# Designing a Minibinder for a Bacterial Glycosyltransferase

The target was a bacterial protein of glycosyltransferase family 2, possibly a single domain of it. Its binding site combined exposed β-strands with neighboring helices and loops. All structures here were modelled, and every reported gain or loss is a computed estimate, not a measurement.

Target sequence: MEDLVSIVVPVYNVEKYLKKSIESILNQTYDNLEVLLVDDGSTDSSGEICDSFIKVDSRIRVFHKENGGLSDARNFGIEHMKGQYVSFIDGDDYISKDYVWKLYHSLKNNNSEVSICSFFIG

Starting 64-residue binder: MKIIIKLDSEEKKELLKEYTEIYEEVKKEGKKKAKEGKYEGYILIMKFKNLLKFLKEFLKELKQ

Modelled complex:
């Protein structure tokens, strides 16, 4: 079993996007995940959507907190994570099937600590 | 911007909590730049001690 990677998903009023986002995380080719859904006091159905995944996949952990902003939600996730690695995926974004695998192995293959997928402006 | 970080000490966890605001700013500015042009992703790797400096420098570039 490879190292545990904790995916922290800050969630605030993203009901339109959240299901697709969570599904992209659960469909990763890297299996050893915990997925911390941190509901930052959503006023739409985002919190209920988070809860609906608890019975779908045992890797899901759901937290509900008072609104404090996305950085506060990420910090909350860091406090509760159990993994040796952390990644942040927003509730309104999604990732390709091999995202975690690629970034994790780039670290392992190079004995490094931070892996970042960046942009070029073209 | 997407990131994976090895967190093997409580010191790193505490430092990372201080970095999440600048990480959020980098994400916001990166989205603006991606809408203006082509996205060509690459993977950067570094030691944890260099993360804050990287985020600050990258944010500065994104705001140009």
């Amino acid at each position: 079993m490879e190292d545990l990677v904790s995916i922290v998903v800050p969630v605030y009023n993203v009901e339109k996007y959240l299901k697709k986002s969570i599904e992209s995380i659960l469909n990763q080719t890297y299996d050893n995940l915990e997925v911390l859904l941190v509901d930052d006091g959503s006023t739409d159905s985002s919190g209920e959507i988070c809860d609906s995944f608890i019975k779908v996949d045992s890797r899901i952990r759901v937290f509900h907190k008072e609104n404090g902003g996305l950085s506060d939600a990420r910090n909350f996730g860091i406090e509760h994570m159990k993994g040796q690695y952390v990644s942040f995926i927003d509730g309104d974004d999604y990732i390709s099937k091999d995202y975690v695998w690629k970034l994790y192995h780039s670290l392992k293959n190079n004995n490094s600590e931070v892996s970042i997928c960046s942009f070029f402006i073209g | 911007m997407k990131i994976i970080i090895k967190l093997d000490s409580e010191e790193k966890k505490e430092l990372l909590k201080e970095y999440t605001e600048i990480y959020e700013e980098v994400k916001k500015e990166g989205k603006k730049k991606a809408k203006e042009g082509k996205y060509e992703g690459y993977i950067l790797i570094m030691k944890f001690k260099n993360l804050l400096k990287f985020l600050k420098e990258f944010l500065k570039e994104l705001k140009q």

In the starting model, the binder's first strand (around residues 2–6) formed backbone hydrogen bonds with target Val86, Glu113, Ser115 and Cys117. Its second strand (residues 42–46) ran along target residues 112–118. Its first helix lay against the target helix spanning Leu70 to Glu79, while its second helix covered target Glu113, Val114 and Ile116.

Each mutant was compared with the parent sequence, meaning the best design up to that point. Mutations always refer to the binder.

## The helices and their neighboring strands

The mutant I43V/F54K altered Ile43, which packed on target Leu103 from the second strand, and Phe54, which rested on target Ile116 from the second helix. The pair was expected to hurt badly, and the parent sequence was kept. No reliable complex could be modelled. Placing a charged lysine against a hydrophobic residue may have been costly, although its effect could not be separated from that of the valine.

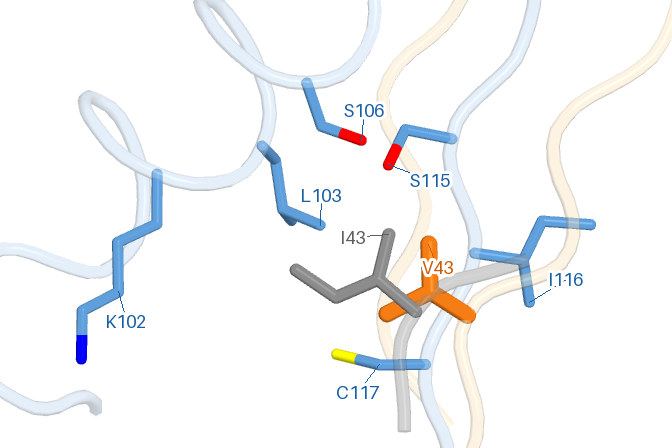
I43V near target Leu103, Ser106 and Ile116, with the old side chain in gray, the new one in orange and target residues in blue. Dashes in these pictures mark polar contacts in a single prediction; the description keeps to bonds found in a majority of the models.

F48H changed a single residue of the second helix, where Phe48 packed on target Glu113 and hydrogen-bonded to it through the backbone. This mutation alone was expected to hurt severely, leaving the binder's placement uncertain. Histidine can make the same backbone bond, so the loss probably lay in exchanging a hydrophobic ring for a smaller, more polar one.

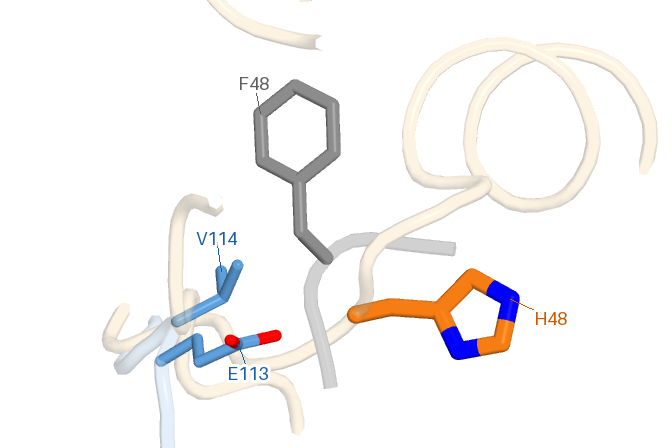
F48H, overlaid on the parent's pose, beside target Glu113 and Val114.

In K12Y/T20I/Y42W, two mutations fell in the first helix: Lys12 had formed a salt bridge with target Glu113, and Thr20 had hydrogen-bonded to target Ser71 and Asn75. Tyr42, in the second strand, had paired with the backbone of target Ser118. The combination was expected to hurt greatly and gave no dependable binding arrangement. Removing both a charge and a hydroxyl from the helix plausibly left polar target groups without partners.

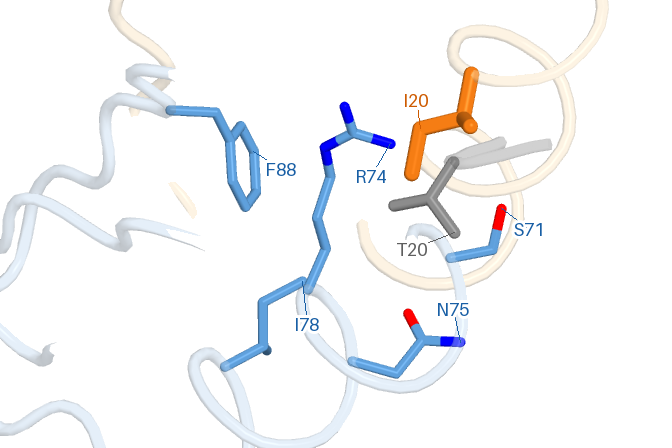
T20I among target Ser71, Arg74 and Asn75.

L16R/K33Q/I45M replaced Leu16, which packed on target Ile78 and Phe88; Lys33, which had no lasting target contact; and Ile45, which lay against target Ser106, Asn110 and Ser115. These mutations were expected to hurt heavily, and the model could not settle on a complex. Arginine seemed a poor match for the hydrophobic patch under Leu16, but it was not tested alone.

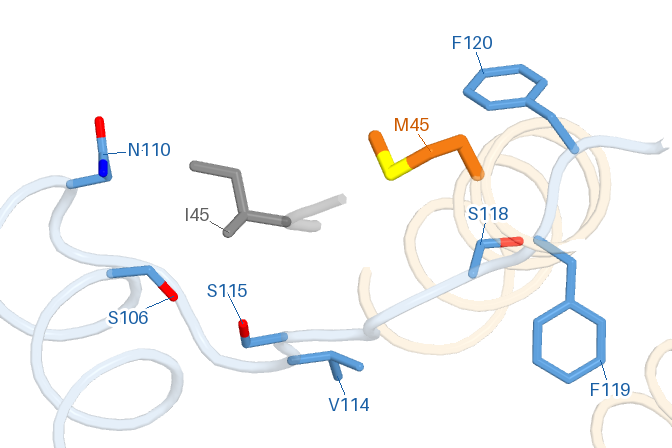
I45M, superimposed on the parent's pose, near target Ser106, Asn110 and Ser115.

The mutant K13E/K38R reversed the charge of Lys13, which packed on target Ile78 and Met81, and replaced a loop lysine that only grazed target Phe120 and Ile121. It was expected to hurt by a wide margin, with no trustworthy bound structure. Glutamate offers less hydrocarbon for packing than lysine, and nearby target Glu79 might have repelled it.

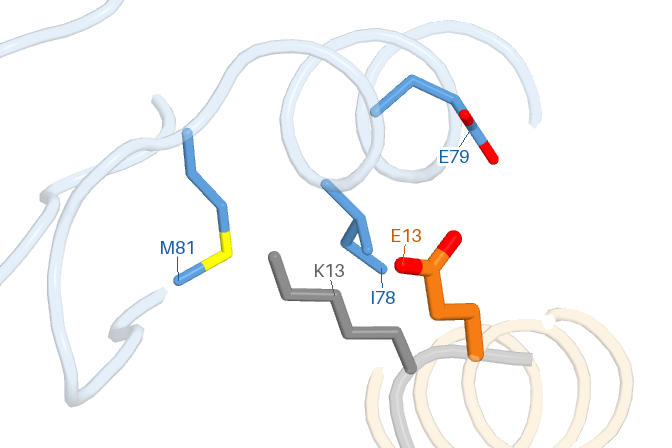
K13E, placed on the parent's pose, near target Ile78, Glu79 and Met81.

L7F/F48W enlarged two side chains. Leu7, just after the first strand, packed on target Met81 and Val86 and bonded to the backbone of target Gln84, while Phe48 lay on target Glu113. Together the mutations were expected to hurt substantially, and the binding mode became unclear. Crowding was a possible cause. With the histidine result, this suggested that position 48 needed more than just any aromatic ring.

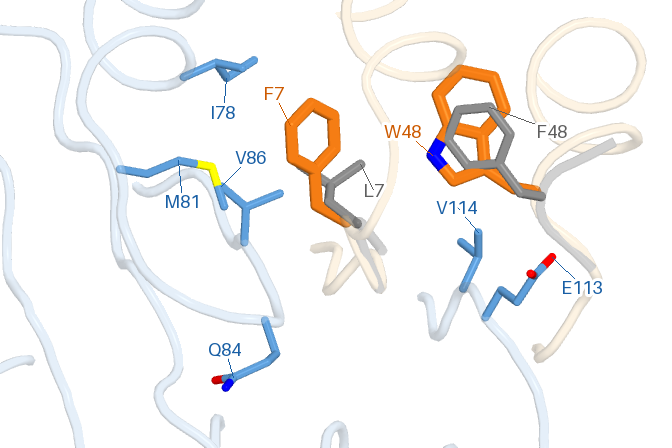
L7F and F48W with target Met81, Gln84, Val86, Glu113 and Val114.

## The second strand and its surroundings

G41E added a side chain in the loop before the second strand, where Gly41 only brushed target Cys117 and Ser118. The mutation was expected to hurt sharply, and no convincing complex emerged. Such slight contacts did not explain the loss. Glycine may have permitted a backbone turn, or a close approach to the target, that glutamate could not.

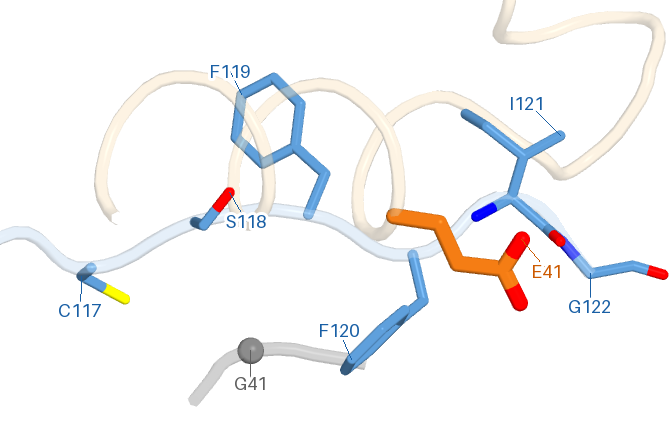
G41E, overlaid on the parent's pose, beside target Cys117, Ser118 and Phe119.

M46L/F54I/F58L exchanged one set of hydrophobic residues for another. Met46 packed on target Val114 and made backbone bonds to target residues 112–114, Phe54 covered target Ile116, and Phe58 lightly touched target Ser118. The mutant was expected to hurt a great deal and could not be positioned reliably. Losing two rings and a flexible methionine may have disturbed the packing between the binder's strand and second helix.

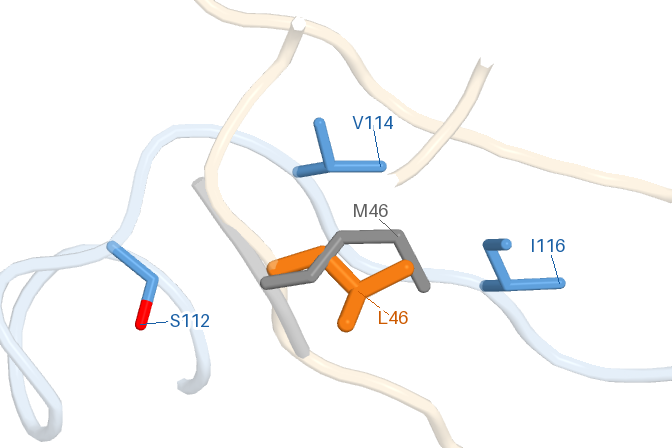
M46L near target Ser112, Val114 and Ile116.

M1I/Y42N/I43W changed Met1, which packed on target Ile116, along with Tyr42 and Ile43, the partners of target Ser118 and Leu103. This set was expected to hurt severely, yielding no credible model of binding. Tryptophan may have been too bulky beside the target helix, though either accompanying mutation could have contributed.

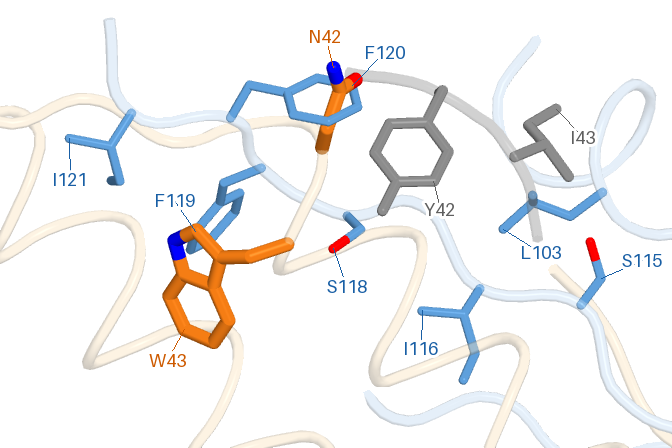
I43W and Y42N, superimposed on the parent's pose, near target Leu103, Ile116 and Ser118.

## The first helix and the paired strands

I5M/E24L/Y42T involved three regions. Ile5 paired with target Val86 and packed on it and Val114; Glu24 touched target Leu70 and formed a salt bridge with Arg74; and Tyr42 bonded to the backbone of target Ser118. The mutant was expected to hurt, though less drastically than the earlier ones. Met5 reached target Phe88 as well, and Thr42 kept the backbone bond. Leu24 packed on target Leu70, Ser71 and Arg74 but could not form the salt bridge. The extra packing may not have repaid the loss of a polar partner for the arginine.

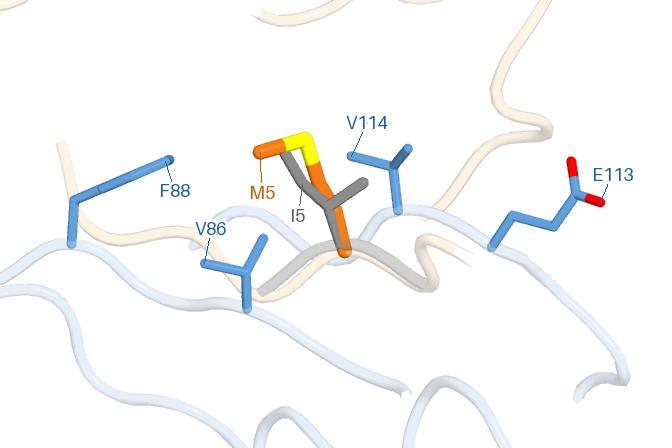
I5M among target Val86, Phe88 and Val114.

In E21T/K31E/F54L, the original Glu21 packed on target Ser71, Lys31 skimmed target Asp92 and Phe119, and Phe54 lay on target Ile116. The expectation was that these mutations would hurt greatly, and the binder's position was left unresolved. Glu31 might have been repelled by target Asp92 and Asp93. Every mutant lacking Phe54 had also fared badly, although each carried other mutations.

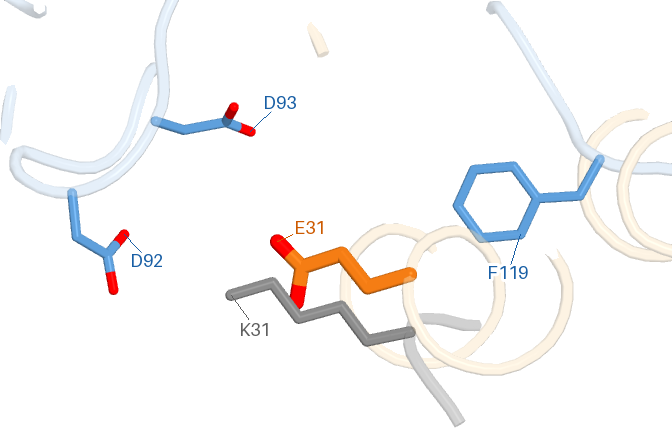
K31E, placed on the parent's pose, near target Asp92, Asp93 and Phe119.

Y42I tested position 42 by itself, replacing the tyrosine that paired with the backbone of target Ser118. It was expected to hurt markedly. Ile42 lost that bond and made only glancing contact with target Ile116, while binder Ile45 no longer packed on target Ser115. The ring may have helped seat this strand, although threonine had preserved the backbone bond without one.

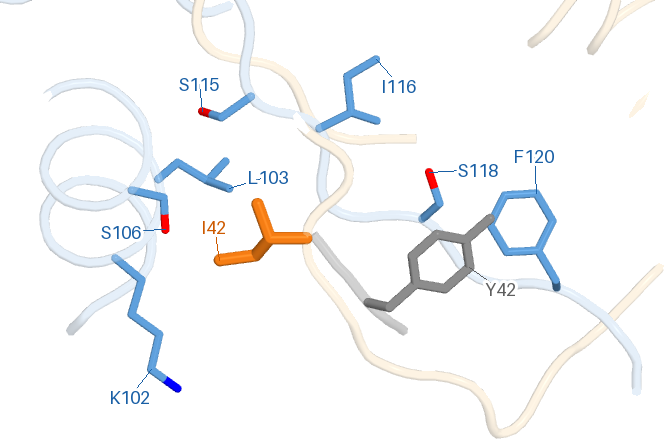
Y42I near target Ser115, Ile116 and Ser118.

I45N replaced the isoleucine lying against target Ser106, Asn110 and Ser115. This mutation was expected to help, and the mutant became the parent sequence. Asn45 hydrogen-bonded to target Ser106, Ser112 and Ser115 and packed on Asn110 and Ser112. Elsewhere, binder Ile4 shifted its packing and Leu16 lost contact with target Phe88. The likely reason for the gain was that a small amide could satisfy a cluster of hydroxyl groups, as neither isoleucine nor the earlier methionine could.

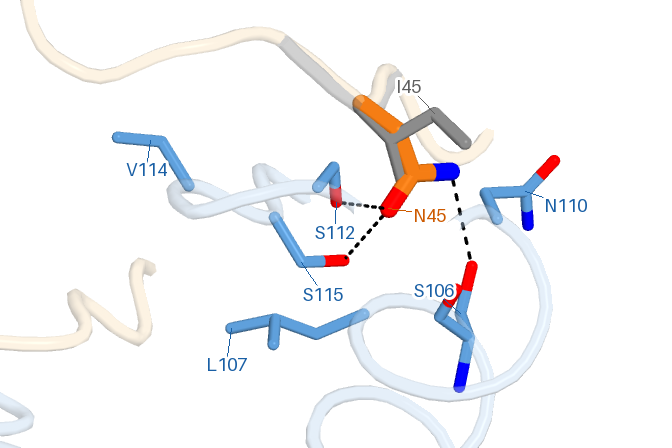
I45N among target Ser106, Asn110, Ser112 and Ser115.

E24Q/I43S neutralized Glu24, the salt-bridge partner of target Arg74, and shortened Ile43, which now packed on target Leu103 and Ser106. The pair was expected to help and joined I45N in the parent sequence. Gln24 still packed on target Leu70 and hydrogen-bonded to Arg74, suggesting that a neutral polar partner sufficed. Ser43 made only light contact with target Ser106 and Ile116, while binder Ile4 regained target Leu107 and Leu16 regained Phe88. Neither mutation could be credited alone, but the packing of Ile43 appeared dispensable in this setting.

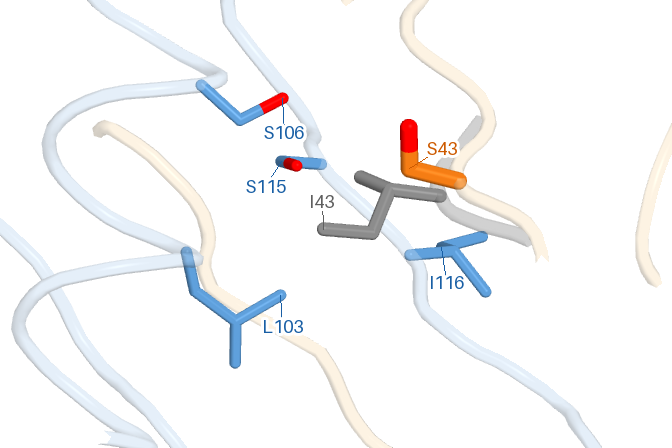
I43S near target Leu103, Ser106 and Ile116.

## The first strand and its neighbors

L7Y/L44V changed Leu7, which rested on target Met81 and Val86, and Leu44, which paired with the backbone of target Ile116. The mutant was expected to hurt and was set aside. Val44 kept its backbone bond, and Tyr7 spread across more of the target, adding a hydrogen bond to the backbone of Gly83. However, binder Ile5 stopped packing on target Val86, and Leu16 lost target Ile78 and Phe88. A ring at position 7 may have displaced its neighbors, which would also fit the earlier L7F mutant, though neither mutation was isolated.

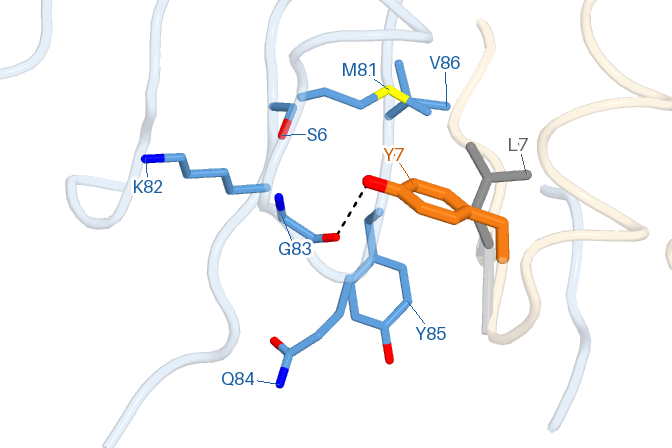
L7Y beside target Met81, Gly83, Gln84 and Val86.

K2Q/G30S/Y42F altered Lys2, which now packed on target Tyr99 and Cys117; Gly30, which had no persistent target contact; and Tyr42, still paired with target Ser118. These mutations were expected to help, and all were carried forward. Gln2 kept the backbone bond to target Cys117 and packed on Tyr99 and Leu103. Phe42 retained its backbone bond and added packing on target Ile116 and Ser118, while Ser30 stayed clear of the target. An uncharged residue at position 2 and a less polar ring at 42 may have suited these partly hydrophobic surfaces, but their shares of the gain were unknown.

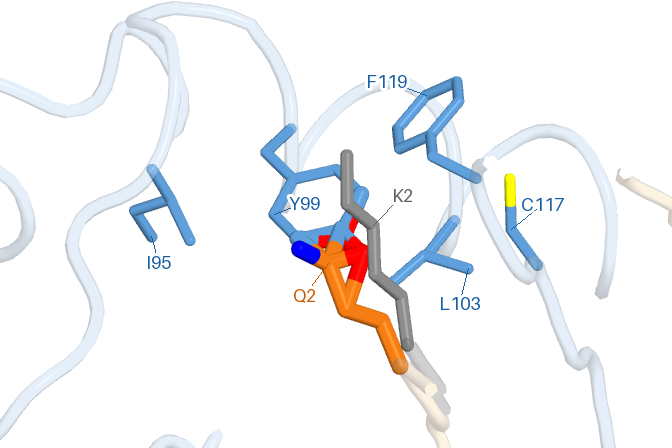
K2Q near target Tyr99, Leu103 and Cys117.

## The complex as a whole

The best design carried K2Q/E24Q/G30S/Y42F/I43S/I45N. Together these mutations were expected to help greatly relative to the starting binder, and the interface was modelled with confidence.

Final sequence: MQIIIKLDSEEKKELLKEYTEIYQEVKKESKKKAKEGKYEGFSLNMKFKNLLKFLKEFLKELKQ

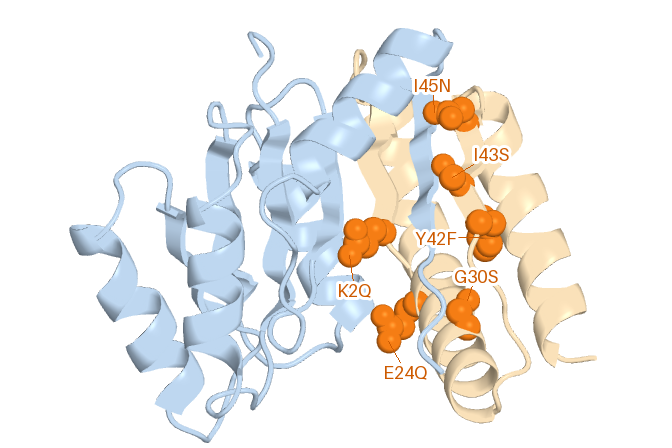
The final complex, with the target in pale blue, the binder in pale orange and the mutated side chains as orange spheres.

## What the target wanted from a binder

The predictions favored two binder strands paired with the backbone of target residues 84–86 and 113–118, surrounded by well-fitted hydrophobic side chains. Binder Ile3, Ile5, Met46, Leu51 and Phe54 covered target Val114 and Ile116. Binder Ile4 met target Tyr85, Leu103 and Leu107, while Leu7 and Leu16 lay on target Met81, Ile78 and Phe88.

Polar patches favored matching polar groups. The clearest case was asparagine at binder position 45, facing the target's serines. The best model also placed binder Thr20 by target Ser71 and Asn75, Gln24 by Arg74, and Lys12, Lys17 and Lys27 by target Glu113, Glu79 and Asp90, respectively. Glutamine at position 2, phenylalanine at 42 and serine at 43 were favored only as parts of combinations.

Single mutations argued for keeping Gly41 and Phe48 and for avoiding isoleucine at position 42. More tentatively, the predictions disfavored rings at position 7, glutamate at 13 or 31, arginine at 16 and the loss of Phe54. Extra contacts at one position did not ensure a predicted gain when neighboring packing or polar partners were lost.